# Fitting a nanobody to an OmpR/PhoB-type domain-containing protein

The surface this nanobody covers combines strands bearing aromatic and aliphatic side chains with a mostly looped C-terminal tail. It belongs to the target, an OmpR/PhoB-type domain-containing protein from Enterobacterales.

Target sequence: MDKTIFGYYIEPDVYFDINKRMLVNVDKNIRSHSYSPVTLRETMFHLLVYLLENAKGNIISNSDILLNVWDNYGLSSSNQRLWQVMNALKIKLNSVGVTEDFIMRVESKGYYVRENLVNILYTNKKSSFAGNHSDADQVIY

Starting nanobody: QLQLVESGGGLVQAGGSMRLSCAASRNILLFPMGWHRQAPGKQRELVAKIFLIITDYADSVKGRFTISRDNTKNTVYLQMNSLKVEDTAVYYCAAQDGFSGEDYWGQGTQVTVSS

This is the structural model for those sequences.
């Protein structure tokens, strides 16, 4: 497979960079202000990526999240830890301008993400947008 | 599908300035965009790239060239200052479709820097 995801664009104005683990508000329509970029720590980064990959238009259970974000990384998991990291993630998303209803809790079922707000961004390893001349890396931005 | 049209090239004295434009046929907000150049007898090289607010430059042009975009006009610019004879090349605008990975190219515009 020659395509890799380099980021996500969350409507209307937020870019999530996978390599930098960073949320950035790209002030395309607001004249004088931009939000400060926000860096996500490892478990919070993995949580957001998991939700973006699996919870767009689908409800993902607490047990699936705990397995894929904690257990599969060798971390102790609990619903309390999930709640703590999820709440912190929502605060960071809101701090860069993501709507508060982007990630929704469905009682007794789990979480989902509003899929119509998410655009997946790919790079192609064969792209002419390779890095600089001293580097054969095909990363684009 | 996506068409790119460069303009602004020509002849300029060393030490001078020139601005290239690249007009796109559709919205380019989510397209990585860039300028490449090809000097006589050399391979095409990436000069500058821009995606959203993130820019990057070849070492040979840092501090002299600035890439920018105007999303309301679907246009990308390359401001070239302190031009040198070695900047002489055909300059190409390029775009990457993030869904297909396919590159789109303009026709190129000649930039000639005379001493």
């Amino acid at each position: 497979m020659d395509k890799t995801i380099f980021g996500y664009y969350i409507e209307p104005d937020v870019y999530f960079d996978i390599n930098k683990r960073m949320l950035v508000n790209v002030d395309k329509n607001i004249r004088s202000h931009s939000y400060s970029p926000v860096t996500l720590r490892e478990t919070m980064f993995h949580l957001l990526v998991y939700l973006l990959e699996n919870a767009k238009g689908n409800i993902i259970s607490n047990s699936d999240i705990l397995l894929n974000v904690w257990d599969n990384y060798g971390l102790s998991s609990s619903n309390q830890r999930l709640w703590q990291v999820m709440n912190a993630l929502k605060i960071k998303l809101n701090s860069v301008g993501v709507t508060e209803d982007f990630i929704m809790r469905v009682e007794s079922k789990g979480y989902y993400v509003r899929e119509n707000l998410v655009n997946i961004l790919y790079t192609n390893k064969k792209s002419s947008f390779a890095g600089n001349h001293s580097d054969a890396d095909q990363v684009i931005y | 599908q996506l068409q790119l049209v460069e303009s602004g090239g020509g002849l300029v004295q060393a030490g001078g300035s020139m601005r290239l434009s690249c007009a796109a046929s559709r919205n380019i907000l989510l397209f990585p965009m860039g300028w490449h150049r090809q000097a006589p007898g050399k391979q095409r090289e990436l000069v500058a790239k821009i995606f959203l607010i993130i820019t990057d430059y070849a070492d040979s042009v840092k501090g002299r060239f600035t890439i920018s975009r105007d999303n309301t006009k679907n246009t990308v610019y390359l401001q070239m200052n302190s031009l040198k004879v070695e900047d002489t090349a055909v300059y190409y605008c390029a775009a990457q479709d993030g869904f297909s990975g396919e590159d789109y190219w303009g026709q190129g515009t000649q930039v000639t820097v005379s001493s």

All structures and outcomes here are predictions from a model, untested by experiment. Residues are numbered sequentially along each chain, without an antibody numbering scheme. Each mutant is made from and compared with the template, the best design so far, which at first is the starting nanobody.

## The CDR loops and the target's strands

What happens when G101Q adds a side chain to a CDR3 glycine that only grazes target N124? The edit is computed to be unfavorable. The mutant cannot be placed reliably on the target, so contacts offer no explanation, though the loop may need glycine's flexibility.

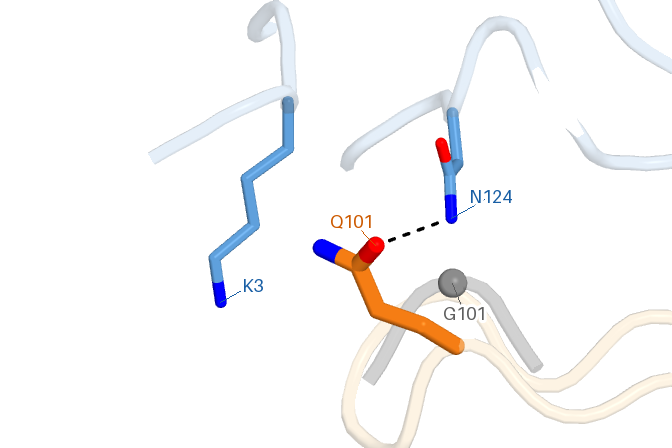
G101Q near target K3 and N124, with the old residue in gray, the new one in orange and target residues in blue. Throughout, dashed lines are the polar contacts of just the one model drawn; the description keeps to bonds found in a majority of the models.

In CDR2, F51 rests against target F6, Y15 and L121, so what does adding a hydroxyl through F51Y do? The mutant is a poorer predicted binder. Its pose is uncertain, but a polar group may be costly to bury in this hydrophobic cluster.

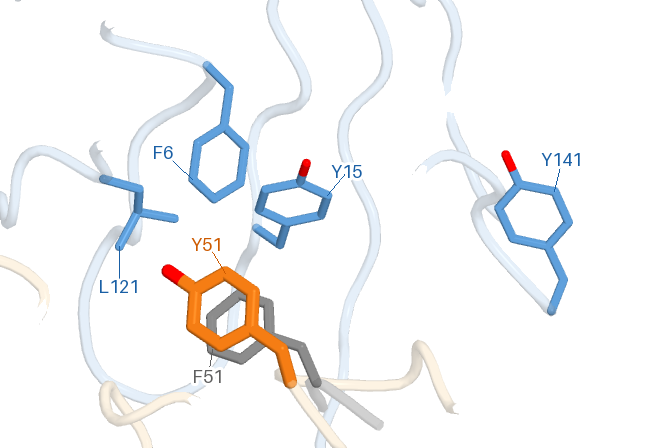
F51Y among target F6, Y15, L121 and Y141.

How does L30D fare, replacing a CDR1 leucine that lies against target Y9? By the model, this mutant is far less likely to bind. No dependable arrangement emerges. Aspartate probably removes nonpolar cover from the tyrosine and brings a charge that prefers water.

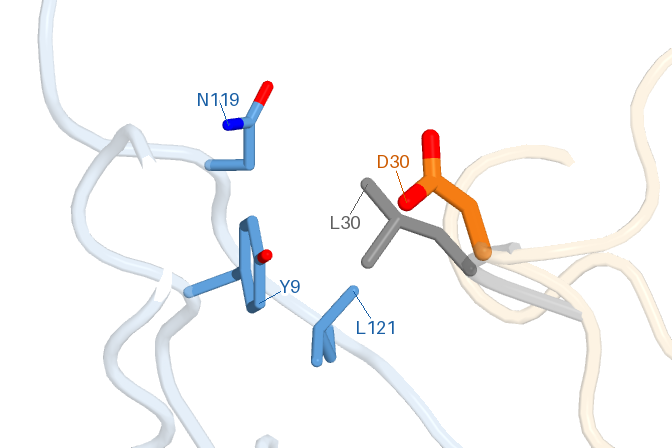
L30D, laid onto the template's pose, beside target Y9, N119 and L121.

What if L52W enlarges the CDR2 leucine touching target Y15 and V26? The prediction is about the same, and leucine stays. In a shifted pose, tryptophan meets target V26, D27 and I30. Binder I53 and F99 gain contacts while binder F51 leaves target F6 and L121, so gains and losses may cancel.

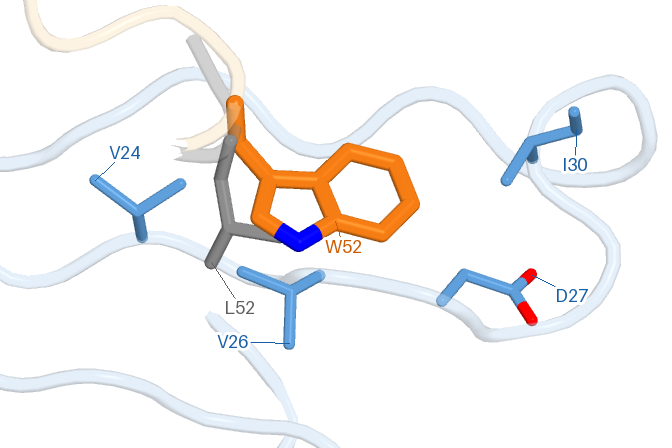
L52W with target V24, V26, D27 and I30, the old binder laid onto the new pose.

## Around the target's tail

At the base of CDR3, A94 touches target F129; does lengthening it through A94M matter? Predicted binding hardly changes, and alanine is retained. Methionine reaches target S128 as well as F129, and binder L46 also meets F129. The pose shifts, however, and the added contacts bring no evident advantage.

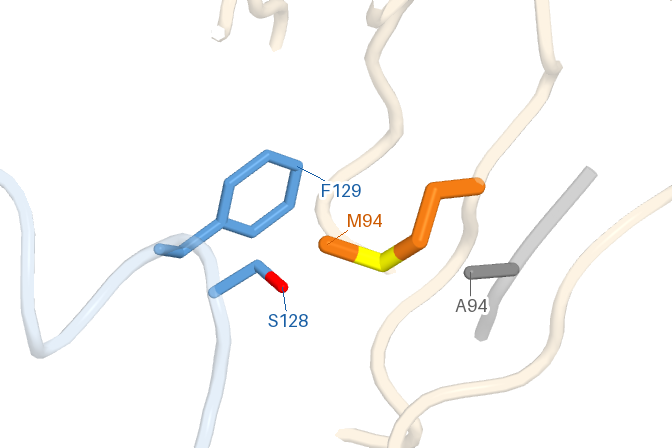
A94M beside target S128 and F129.

What follows from D56S, at a CDR2 aspartate that only brushes target Y141? The modelled interface improves, and this mutant becomes the template. Serine has no lasting target contact, while binder L30 gains target L121 and binder I53 loses target V24. The contacts give no clear cause, but shedding a charge near the tail's aspartates may help.

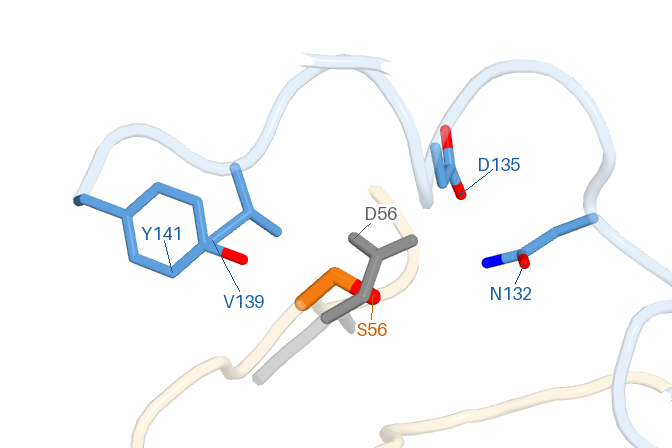
D56S near target N132, D135, V139 and Y141.

D103 in CDR3 hydrogen-bonds to target S127 and the backbone of S128, so what does the longer acid of D103E do? The edit is computed to be neutral and is not kept. Glutamate preserves those bonds and adds another to S128, while binder I53 engages target V139 and I140. The site appears to accept either length of carboxylate.

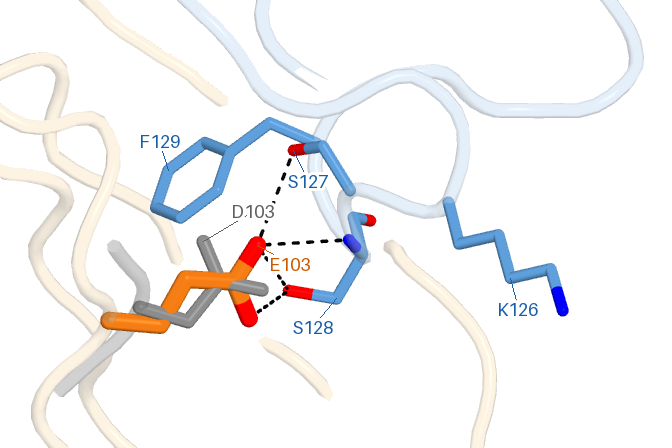
D103E alongside target K126, S127, S128 and F129.

Does moving a branch matter in I54L, where the CDR2 isoleucine contacts target Y15, V139 and Y141? The mutant is a comparable predicted binder, leaving the template unchanged. Leucine only skims the target, but the backbone of binder Y57 gains a hydrogen bond to target D137, which may compensate.

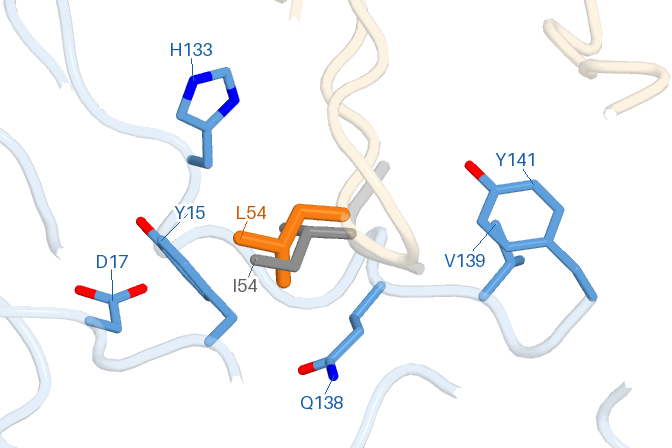
I54L with target Y15, D17, H133, Q138, V139 and Y141.

## CDR3 and its neighbors

What comes of reversing a charge with D97K, at a CDR3 residue in marginal contact with target Y122? The edit is computed to be strongly unfavorable. The model finds no trustworthy pose, leaving the cause open. Aspartate might support the loop's shape, or lysine might be electrostatically unwelcome.

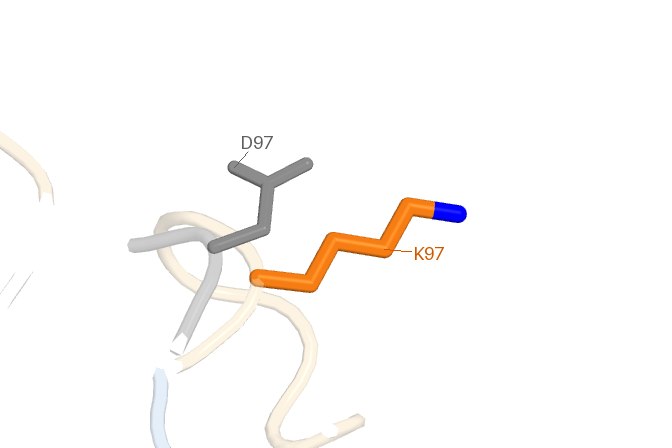
D97K laid onto the template's pose, with no target residue close enough to be drawn.

How does D103N fare, putting an amide in place of the acid bonded to target S127 and S128? The modelled interface deteriorates. Asparagine keeps the bond to S127, but the pose shifts, and both it and binder H36 lose the S128 backbone. Since glutamate is tolerated, the charged carboxylate, a stronger hydrogen-bond acceptor, seems to matter.

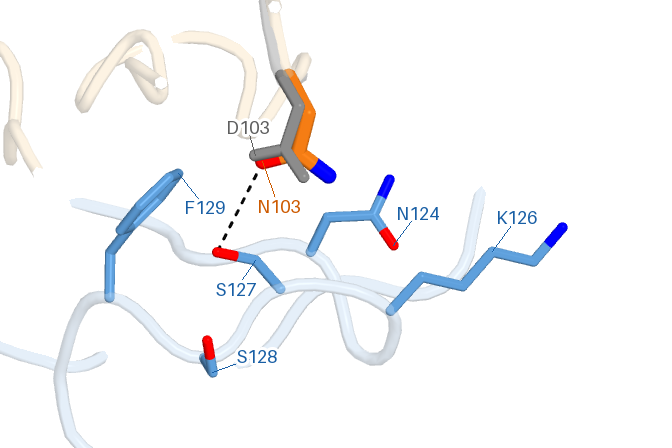
D103N near target N124, K126, S127, S128 and F129.

What if F99I replaces the CDR3 ring lying against target N119 with a smaller, branched side chain? This mutant is a better predicted binder and becomes the template, with D56S retained. Isoleucine only lightly touches target K3 and the stretch from N119 to Y122, and binder P32 loses target F129. These contacts do not explain the gain, although the ring may have been awkward to accommodate.

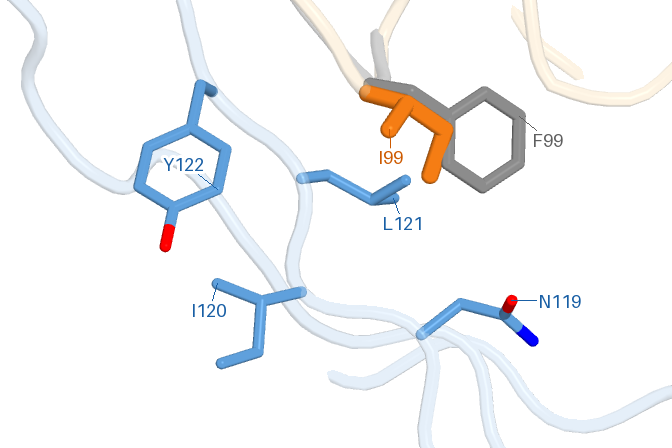
F99I beside target N119, I120, L121 and Y122.

What does D103F do, exchanging the binder's hydrogen-bond partner for target S127 and S128 for an aromatic ring? By the model, binding becomes less likely. The pose moves and phenylalanine settles against target Q138 and I140, while binder H36 and Q96 lose their bonds to the serines. Nonpolar contact elsewhere apparently cannot replace this polar network.

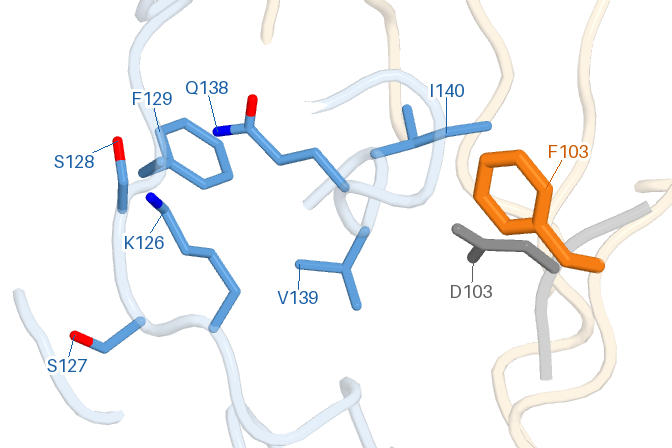
D103F with target K126 to F129 and Q138 to I140.

## CDR2 and CDR3 between strands and tail

In the current template, I54 of CDR2 touches target Y15, so how does the ring introduced by I54F fare? The edit is computed to be favorable and joins D56S and F99I in the template. Phenylalanine keeps Y15 and reaches target S134 and A136, plausibly bridging strand and tail. Binder F51 trades target L121 for H133, and binder P32 loses target F6.

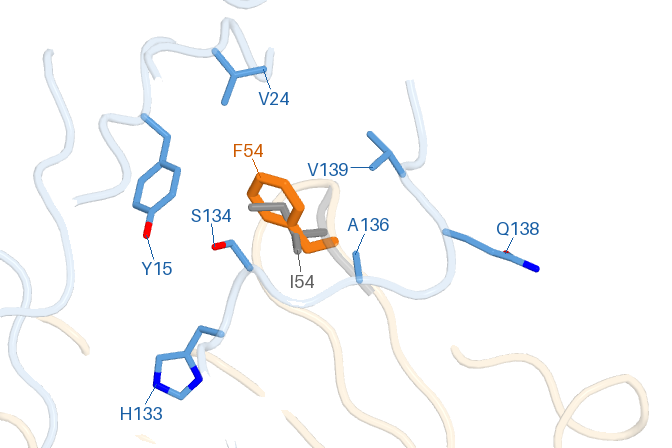
I54F among target residues including Y15, H133, S134 and A136.

What happens when I99R puts a charge where the CDR3 isoleucine loosely borders target N119 to Y122? The modelled interface is about as good, and isoleucine stays. Arginine hydrogen-bonds to target N119 without a clear net benefit, suggesting a fairly exposed position that tolerates quite different nonaromatic side chains.

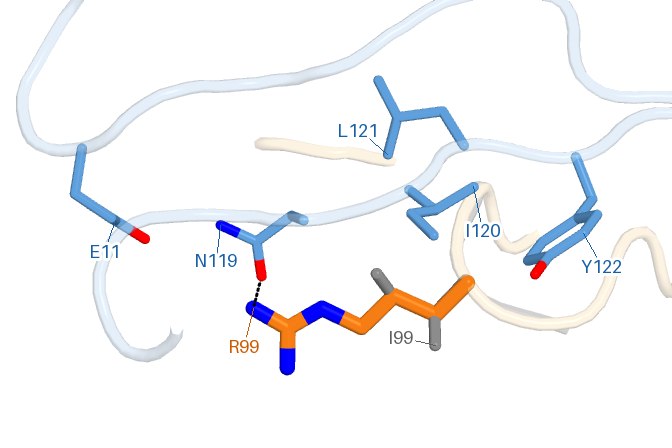
I99R near target E11 and N119 to Y122.

Binder F51 now sits against target F6, Y15 and H133; what is the effect of F51E? The mutant is a far poorer predicted binder, and its placement is unresolved. Glutamate probably both empties the aromatic cluster and forces a charge into it. Together with the milder setback from tyrosine, this points to a preference for a nonpolar ring.

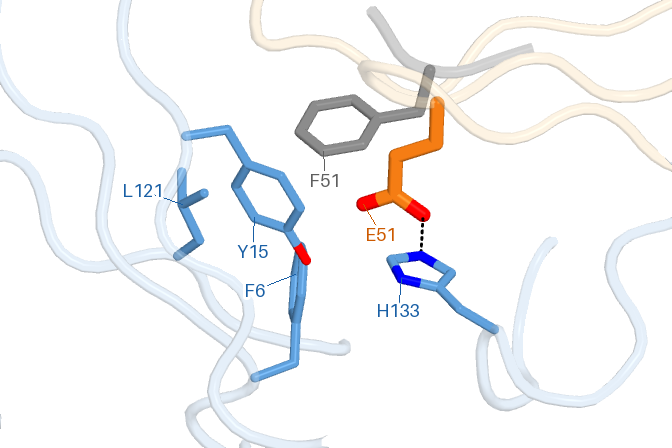
F51E among target F6, Y15, L121 and H133.

How does F54V turn out, given that this CDR2 ring spans target Y15, S134 and A136? The modelled interface deteriorates sharply. Valine touches target K20 instead, and despite some new contacts elsewhere, binder L30 loses target N119 and L121 and binder P32 loses target H133. With isoleucine and leucine also behind phenylalanine, reach and surface area seem important here.

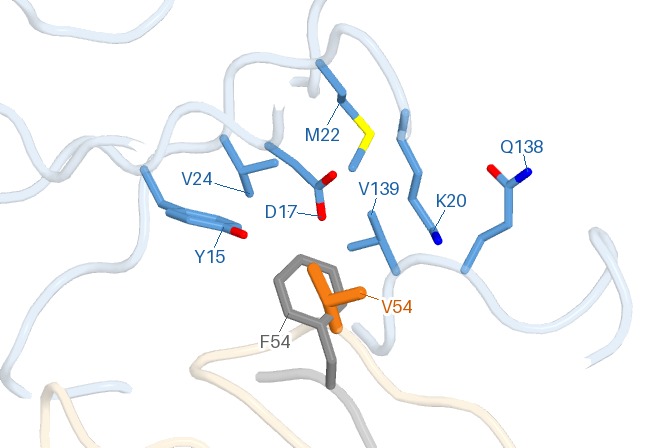
F54V with target residues including Y15, K20, M22 and V24.

K49 in CDR2 hydrogen-bonds to the target backbone at A130 and N132, so what does K49H change? By the model, binding is about equally likely, and lysine is kept. Histidine lies against target F129 and H133 and hydrogen-bonds to the latter, while binder I53 loses target Y141. One way of holding the tail seems to substitute for another.

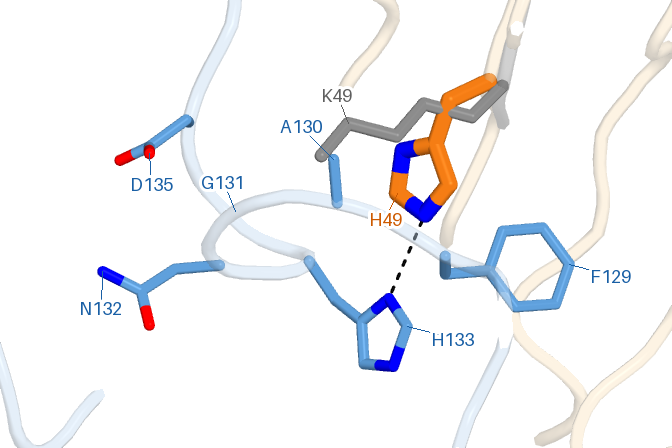
K49H beside target F129 to H133 and D135.

What about I53S, at a CDR2 isoleucine that contacts target V26, V139, I140 and Y141 and pairs its backbone with I140? The edit is computed to be unfavorable. Serine keeps the backbone bond and contact with I140 but loses the other partners, and binder T55 no longer leans on I140. Backbone pairing probably benefits from hydrophobic packing around it.

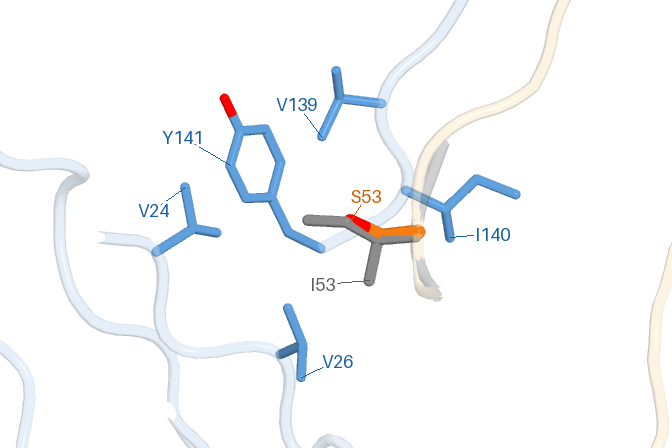
I53S near target V24, V26, V139, I140 and Y141.

## The whole interface

The best design in the series carries D56S, F99I and I54F. It is a far better predicted binder than the starting nanobody, and its interface is modelled with confidence.

Final nanobody: QLQLVESGGGLVQAGGSMRLSCAASRNILLFPMGWHRQAPGKQRELVAKIFLIFTSYADSVKGRFTISRDNTKNTVYLQMNSLKVEDTAVYYCAAQDGISGEDYWGQGTQVTVSS

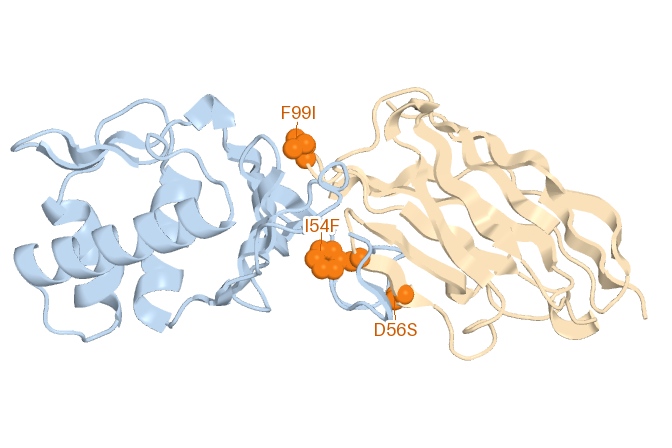
The final complex, with the target in pale blue, the binder in pale orange and side chains that differ from the start as orange spheres.

The predictions favor a hydrophobic center on the binder: leucine at 30 against target Y9, phenylalanine at 51 among target F6, Y15 and H133, isoleucine at 53 against the end of the tail, and phenylalanine at 54 between target Y15 and A136. Beside it, they favor a carboxylate at binder 103, which joins binder H36 and Q96 in holding target S127 and S128. In the final model, backbone bonds from binder I53, T55 and G98 further tie the loops to the target.

At the binder's margins, the predictions prefer serine to aspartate at 56 and isoleucine or arginine to phenylalanine at 99, while positions 49, 52 and 94 tolerate the alternatives tried. They argue against polar or acidic replacements in the hydrophobic center, a small side chain at 54 and loss of the charge at 103. They also favor keeping binder D97 and G101, even though both make little contact with the target.